Side-chain replacements in a minibinder for a dienelactone hydrolase domain-containing protein

The starting design was a 63-residue minibinder, with two helices flanked by loops, set against a dienelactone hydrolase domain-containing protein from Actinomycetes. All structures and binding effects described here were predicted by computation, and none was measured in a laboratory.

Target sequence, possibly a single domain: MGGTIEAAEVHHHGHGPANRRRRVVRTSAPLLVRHPAGRVRGAVLVLHGAAGLDEPVENCCRTLASCGYVTVAPLFYYETGGHTFGPDKADAAFAALALSDLEADLAGALDYLGARLGMPRHRVAAAGFGAAAHLAELAAVDLAAALGPEPPPWPGAPEFDPHAPDRLVLPAGPSASDDLVRFLDAASSP

Starting binder sequence: MSEFFGGEKGKEFEKRFQEKKKKLLKERPDLTRQQRRDELRKILIKLRKEMGLPAMKSPEPEE

Co-folded model of the target and the binder:
Amino acid sequence: MGGTIEAAEVHHHGHGPANRRRRVVRTSAPLLVRHPAGRVRGAVLVLHGAAGLDEPVENCCRTLASCGYVTVAPLFYYETGGHTFGPDKADAAFAALALSDLEADLAGALDYLGARLGMPRHRVAAAGFGAAAHLAELAAVDLAAALGPEPPPWPGAPEFDPHAPDRLVLPAGPSASDDLVRFLDAASSP
Amino acid sequence: MSEFFGGEKGKEFEKRFQEKKKKLLKERPDLTRQQRRDELRKILIKLRKEMGLPAMKSPEPEE
């Protein structure tokens, strides 16, 4: 059985004028969610880079799911109706994404994991492809990985520090997903 | 390649989505960025259903 596409949103309990309480809901990017068939070991927020939710990213999700990890991959490009860009357009498309929208998209994904799946935050890792390494850092989870090429600077976003504890940098390639699994397995052992 | 996005249906979906987006932005230039994202999600859900693509699941249970 494959994955699902889940609608996502950020829920806040705001105070309205005149003592009204109402739920404040903000749309965030839909989520491609894959569940492992057996025991759940944890979850990974899989963050696509400039090329979009392409085959390397989807393969990462499938590999992690086959190894016991729920994967949640936000569709950062959903407002285009597609999900990928070729190399001639990818960098410009990613640069056009507003950081405030991406913050909401991350919050929606984390809310989905916590509120809908009951996943404790300390069991959530993040993996960011290319420029999305900054988003993996922004997710503020314990374990984070940067996959593929070194991310360009992104003003206003946190820098991914490859030397910090619980951080991993993996070059692009066919073994990156397996290396990520090994990193997660080692960290999840009691 | 993905069961959710691939093939001829995926290219046709993107084309139709862009047509509906263009119409929305022309008819509703008043929308804020957040409101535009809300409306585009509604379009996404509806168009996927119309084209028989895998449904996007609701974030909230039915009332």

The binder's first helix lay along target residues Glu79 to Gly82. Its second helix presented arginines to the target's acidic Glu79, Asp101 and Asp105, and both terminal loops made further contacts. Each mutant was compared with the reference, the best design up to that point.

Replacing Arg33 with Lys had a large negative predicted effect. On the second helix, lysine kept the salt bridge to target Asp101 but not arginine's close packing against it, and binder Arg37 lost its backbone hydrogen bond to target Tyr78. Charge alone was apparently insufficient in this setting.

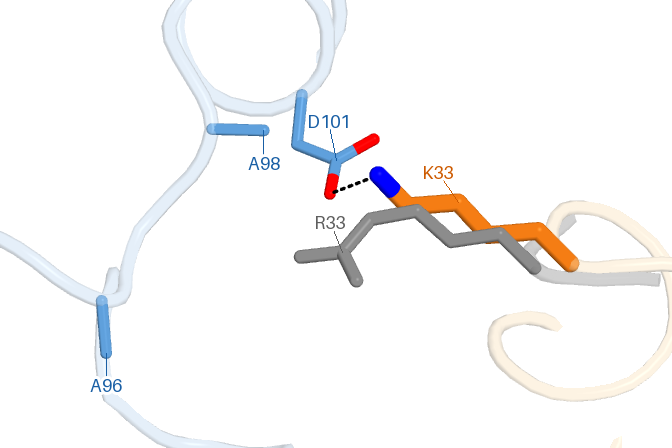
Arg33 to Lys beside target Ala98 and Asp101, with the old side chain gray, the new one orange and target residues blue. The close-ups each come from a single predicted structure, whose polar contacts are dashed; the discussion ignores those that don't recur across predictions.

A mutant combining Ser2 to Asn, Phe4 to Gln, Phe5 to Thr and Gln18 to Asn ranked far worse. It could not be placed reliably on the target. The phenylalanines had supplied nonpolar contact from the N-terminal loop, while Ser2 and Gln18 had hydrogen-bonded to target Glu58 and the Thr80 backbone, respectively. Losing aromatic surface may have mattered, but no replacement was isolated.

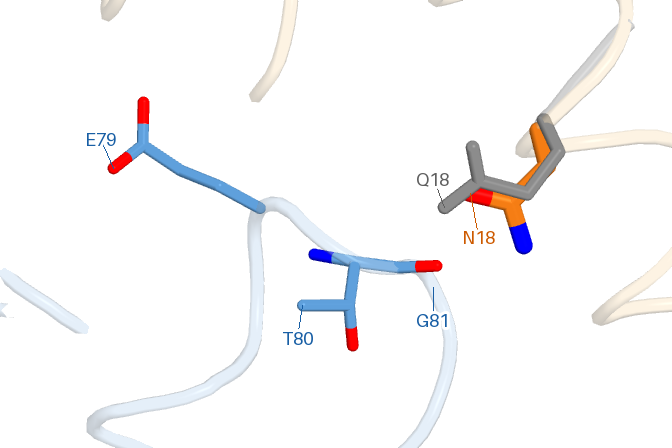
Gln18 to Asn near target Glu79, Thr80 and Gly81, overlaid on the reference pose.

Changing Glu14 to Lys gave a better predicted binder, which became the reference. Both side chains lay against target Gly81 and Gly82 from the first helix, and binder Met56 gained contact with target Leu32. A positive charge may suit the acidic surface around target Glu79, although no new salt bridge appeared to explain the gain.

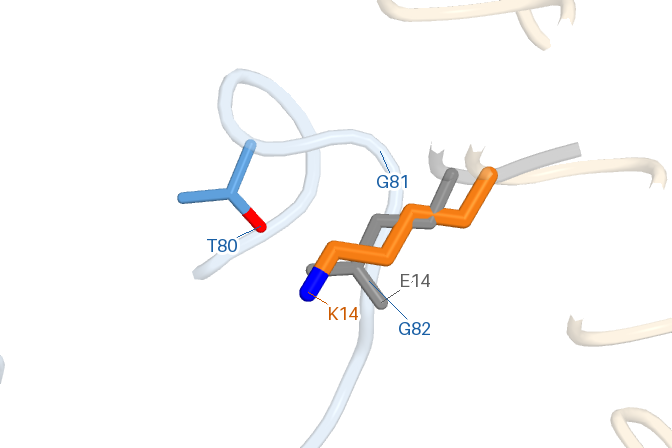
Glu14 to Lys beside target Thr80, Gly81 and Gly82.

With Glu3 changed to Arg, the modelled interface deteriorated sharply. In the new reference, this loop glutamate formed a salt bridge with target Arg34. The mutant had no dependable pose, plausibly because the replacement removed that attraction and brought like charges together.

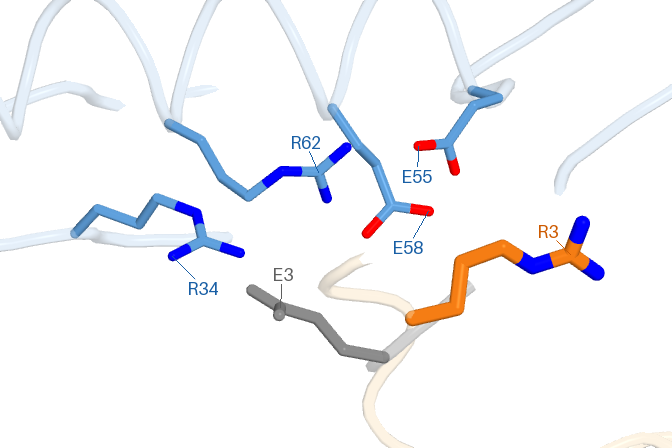
Glu3 to Arg near target Arg34, Glu55 and Glu58, overlaid on the reference pose.

Together, Glu3 to Asp, Phe17 to Tyr, Leu40 to Met and Lys57 to Arg produced a much poorer predicted binder. Its position was uncertain despite the conservative chemistry. Aspartate may have been too short to reach target Arg34, but other contacts were also at stake. Phe17 and Leu40 had rested on target Glu79, and Lys57, in this reference, on target Val33 and Tyr112.

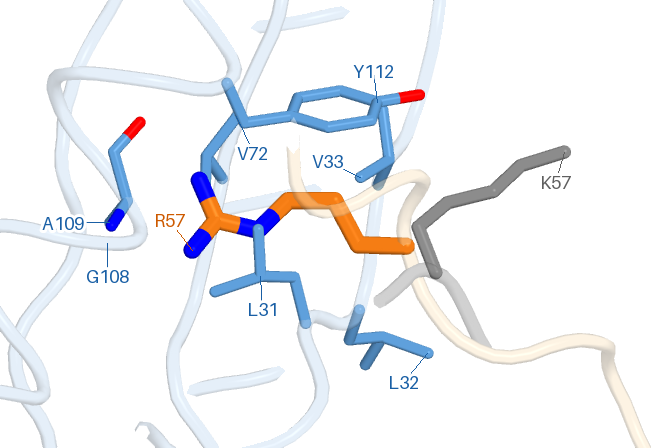
Lys57 to Arg near target Leu31, Val33 and Tyr112, overlaid on the reference pose.

The predicted effect of Ser2 to Leu, Phe4 to Asp, Gln34 to Tyr and Leu44 to Ile was strongly negative. No credible binding arrangement emerged. Phe4 had covered target Leu32, an unlikely partner for aspartate, and Gln34 had hydrogen-bonded to target Asp101 and the Thr27 backbone, which a rigid ring might not reproduce. The individual contributions remained unknown.

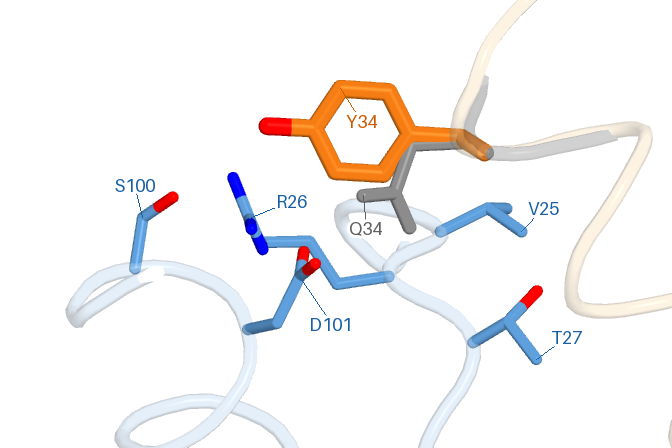
Gln34 to Tyr near target Arg26, Thr27 and Asp101, overlaid on the reference pose.

The mutant carrying Glu3 to Lys, Phe17 to Arg, Arg36 to Asn and Leu44 to Ile ranked much worse. It gave no trustworthy pose. The replacements removed the charges that had paired with target Arg34 and Glu79, along with the ring covering target Glu79 to Gly81, and any of these losses could have contributed.

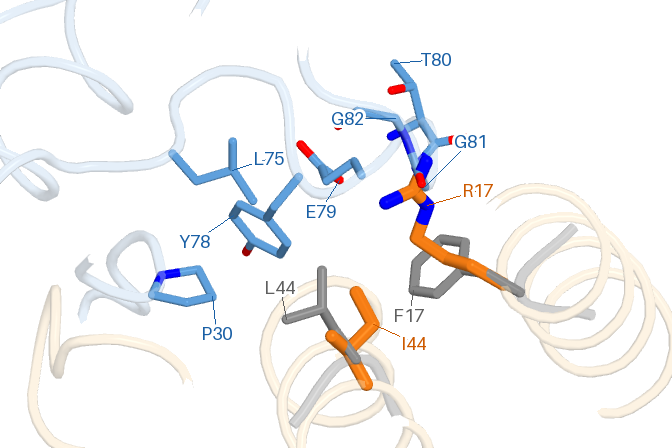
Phe17 to Arg and Leu44 to Ile near target Pro30, Tyr78 and Gly81, overlaid on the reference pose.

Replacing Arg33 with Gln caused the modelled interface to deteriorate greatly. The salt bridge to target Asp101 became a hydrogen bond, the binder shifted, and its Glu3 lost the pairing with target Arg34. The attraction to Asp101 seemed to be worth more than relief from the like charge of nearby target Arg26.

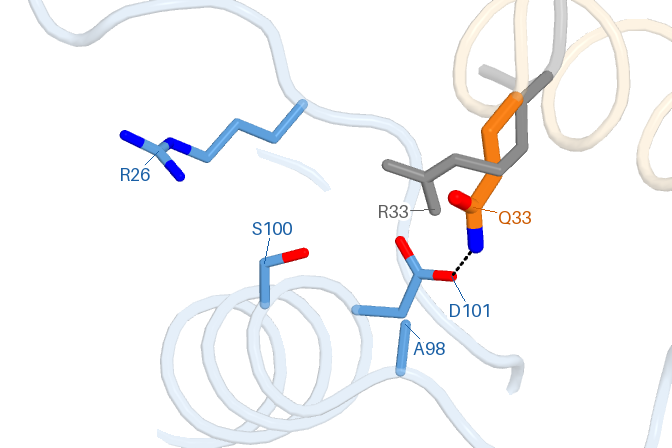
Arg33 to Gln beside target Arg26, Ser100 and Asp101.

Combining Phe4 to Leu, Arg36 to Lys, Arg37 to Gln and Leu44 to Ala had a large negative predicted effect. The binder's placement was unresolved. Arg37 had formed salt bridges with target Glu79, Asp101 and Asp105, which neutral glutamine cannot do, and alanine offered little bulk for target Pro30 and Tyr78. Both were plausible causes, but neither was tested separately.

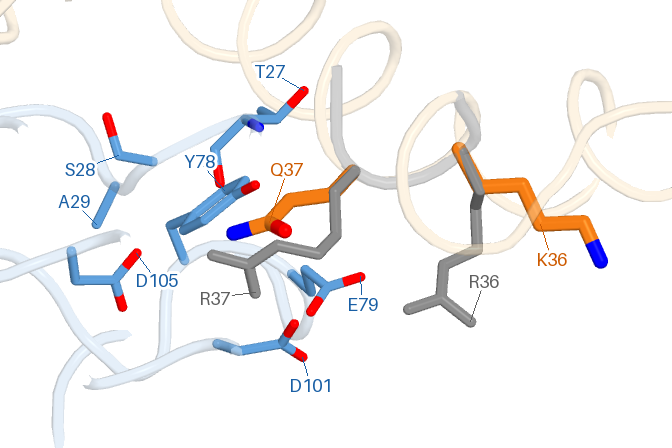
Arg37 to Gln and Arg36 to Lys near target Glu79, Asp101 and Asp105, overlaid on the reference pose.

Gln34 to Arg yielded a far poorer predicted binder. Glutamine had leaned on target Arg26 and hydrogen-bonded to target Thr27 and Asp101, whereas arginine only grazed target Asp101 and Ala104. A long cationic side chain was probably ill suited to a site so close to Arg26.

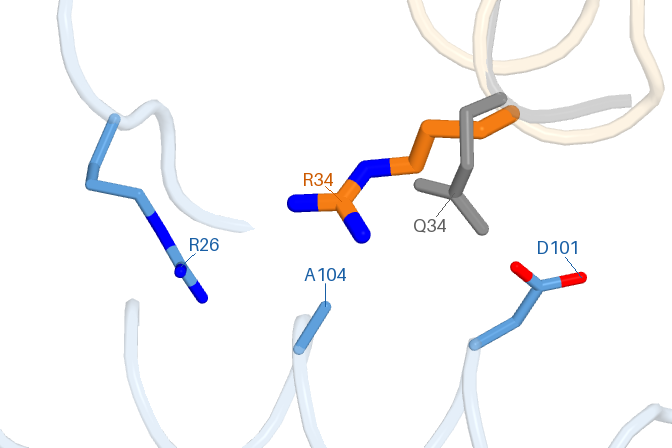
Gln34 to Arg near target Arg26, Asp101 and Ala104, with the earlier binder overlaid on the new pose.

When Glu3 was changed to His, the design ranked far worse. No reliable pose was found. Histidine is largely neutral, so the result suggested that losing the salt bridge to target Arg34 was damaging even without an outright charge reversal.

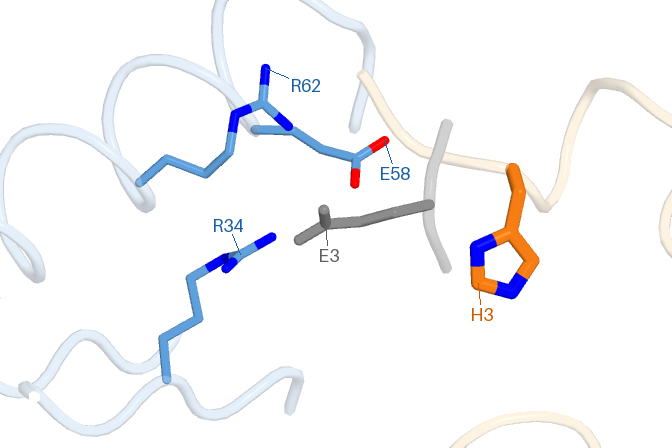
Glu3 to His near target Arg34, Glu58 and Arg62, overlaid on the reference pose.

With Phe17 to Gln, Asp38 to Thr, Arg41 to His and Leu44 to Met, the modelled interface deteriorated severely. The new contacts could not be assigned with confidence. Arg41 had hydrogen-bonded to the backbone of target Ser28 and, with Leu44, covered target Pro30 and Tyr78. Histidine's shorter reach or the missing Phe17 ring might have been responsible.

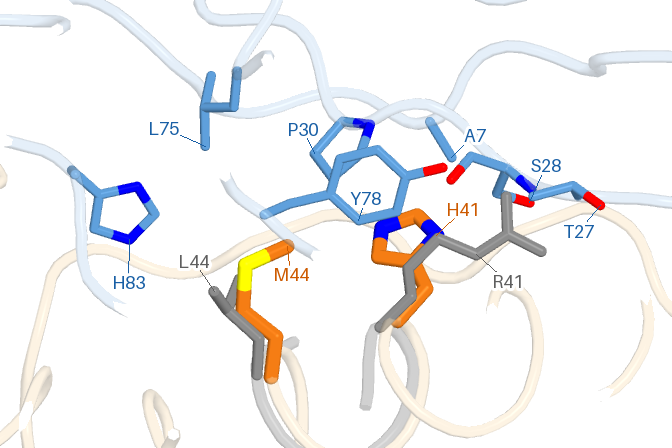
Arg41 to His and Leu44 to Met near target Ser28, Pro30 and Tyr78.

The predicted effect of Gly10 to Asp, Arg33 to Lys, Leu44 to Phe and Lys57 to Glu was positive, and this mutant became the reference. Phe44 retained leucine's contacts with target Pro30 and Tyr78 and extended to target Leu75 and Gly81. Asp10 brushed target His83, Lys33 kept the salt bridge to target Asp101, and Glu57 made the same contacts as lysine. Fuller filling of the largely nonpolar site by Phe44 was a likely explanation, though it was not isolated. Lys33, unfavorable alone in the starting design, was accommodated in this combination.

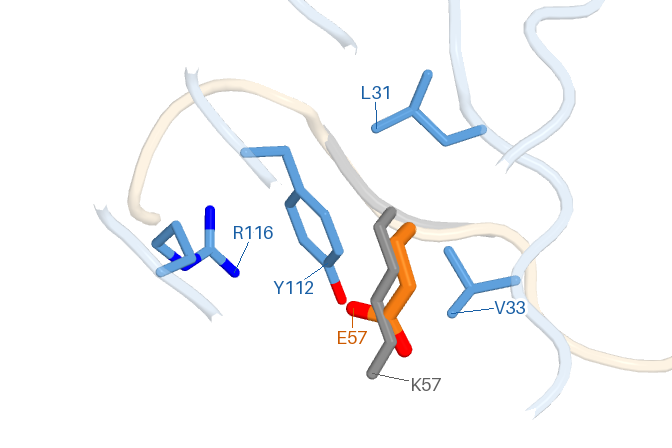
Lys57 to Glu beside target Leu31, Val33 and Tyr112.

Introducing Lys33 to Asp, Met56 to Tyr, Glu57 to Leu and Pro59 to Ser made a poorer predicted binder. Asp33 had no stable contact, consistent with repulsion from target Asp101. The pose shifted, and the C-terminal loop left its site along target Leu31, with Tyr56 and Leu57 moving to target Gly3 and Thr4. Tyrosine may have fitted poorly where methionine had nestled among target Pro30, Leu31, Leu32 and Leu75.

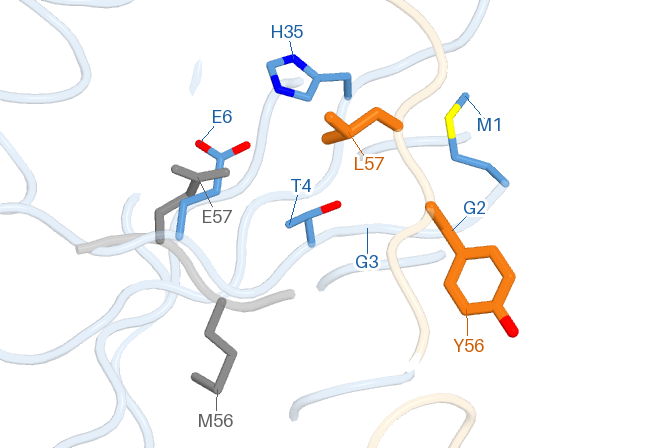
Glu57 to Leu and Met56 to Tyr near target Gly3, Thr4 and Glu6, with the earlier binder overlaid on the new pose.

A mutant with Ser2 to Ala, Lys14 to Arg, Asp38 to Leu and Pro59 to Lys ranked about level with the reference, which was retained. Ala2 gave up the hydrogen bond to target Glu58, while Arg14 gained one to the backbone of target Thr84. Leu38 settled against target Thr27, and Lys59 exchanged proline's contacts with target Ser28, Ala29 and Leu31 for one with target Asp111. These positions may be tolerant, or gains may have offset losses.

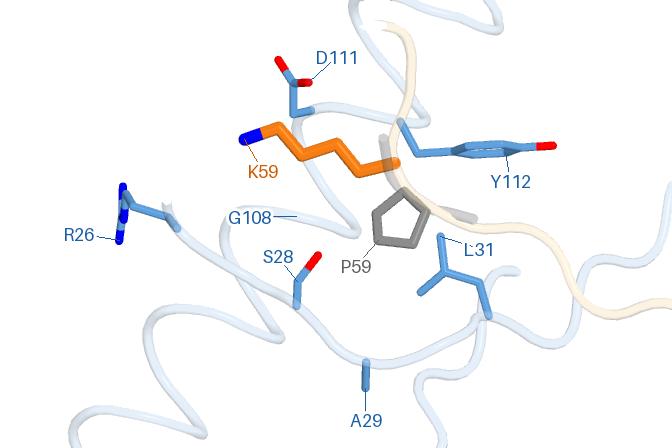
Pro59 to Lys near target Leu31, Gly108 and Asp111.

Returning Glu57 to Lys left predicted binding essentially unchanged, and the reference kept glutamate. Either residue made a backbone-to-backbone hydrogen bond with target Leu31 and lay against target Val33 and Tyr112. Charge here therefore seemed unimportant and was unlikely to explain the earlier combined gain.

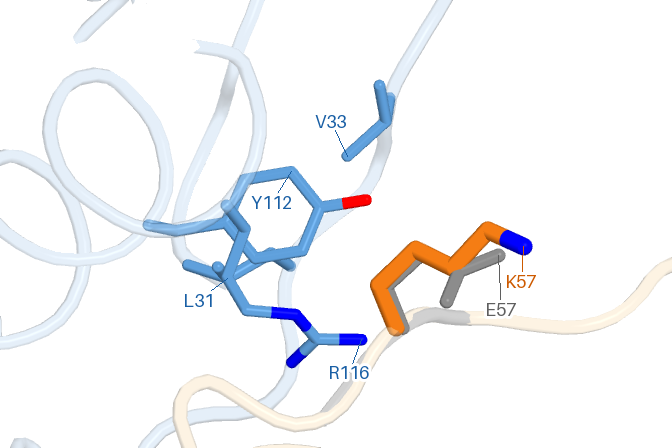
Glu57 to Lys beside target Leu31, Val33 and Tyr112.

The best design carried Gly10 to Asp, Glu14 to Lys, Arg33 to Lys, Leu44 to Phe and Lys57 to Glu. It ranked far better than the starting design, and its interface was predicted with confidence.

Final binder sequence: MSEFFGGEKDKEFKKRFQEKKKKLLKERPDLTKQQRRDELRKIFIKLRKEMGLPAMESPEPEE

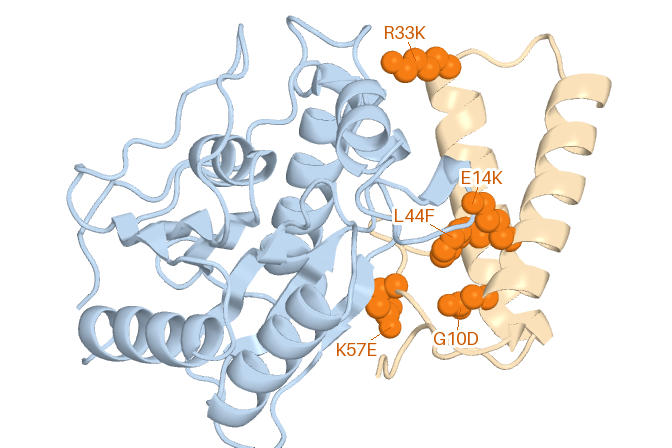
The final complex, with the target pale blue, the binder pale orange and side chains that differ from the start shown as orange spheres.

For this target, the predictions favored a binder with Glu3 facing target Arg34, Lys rather than Glu at position 14, and Gln rather than Arg at position 34. They also favored a positive charge at position 33 for target Asp101, with lysine adequate only in the later combination. On evidence from combined replacements, the preferred interface kept Arg36 and Arg37 against the target's acidic patch, Phe17 over target Glu79 to Gly81, and Arg41, Phe44 and Met56 around target Pro30. Binder position 57 accepted either charge while its backbone paired with target Leu31. The changes to avoid were removing the acid at position 3, neutralizing position 33, placing arginine at position 34, and altering several of the binder's aromatic and salt-bridging contacts at once.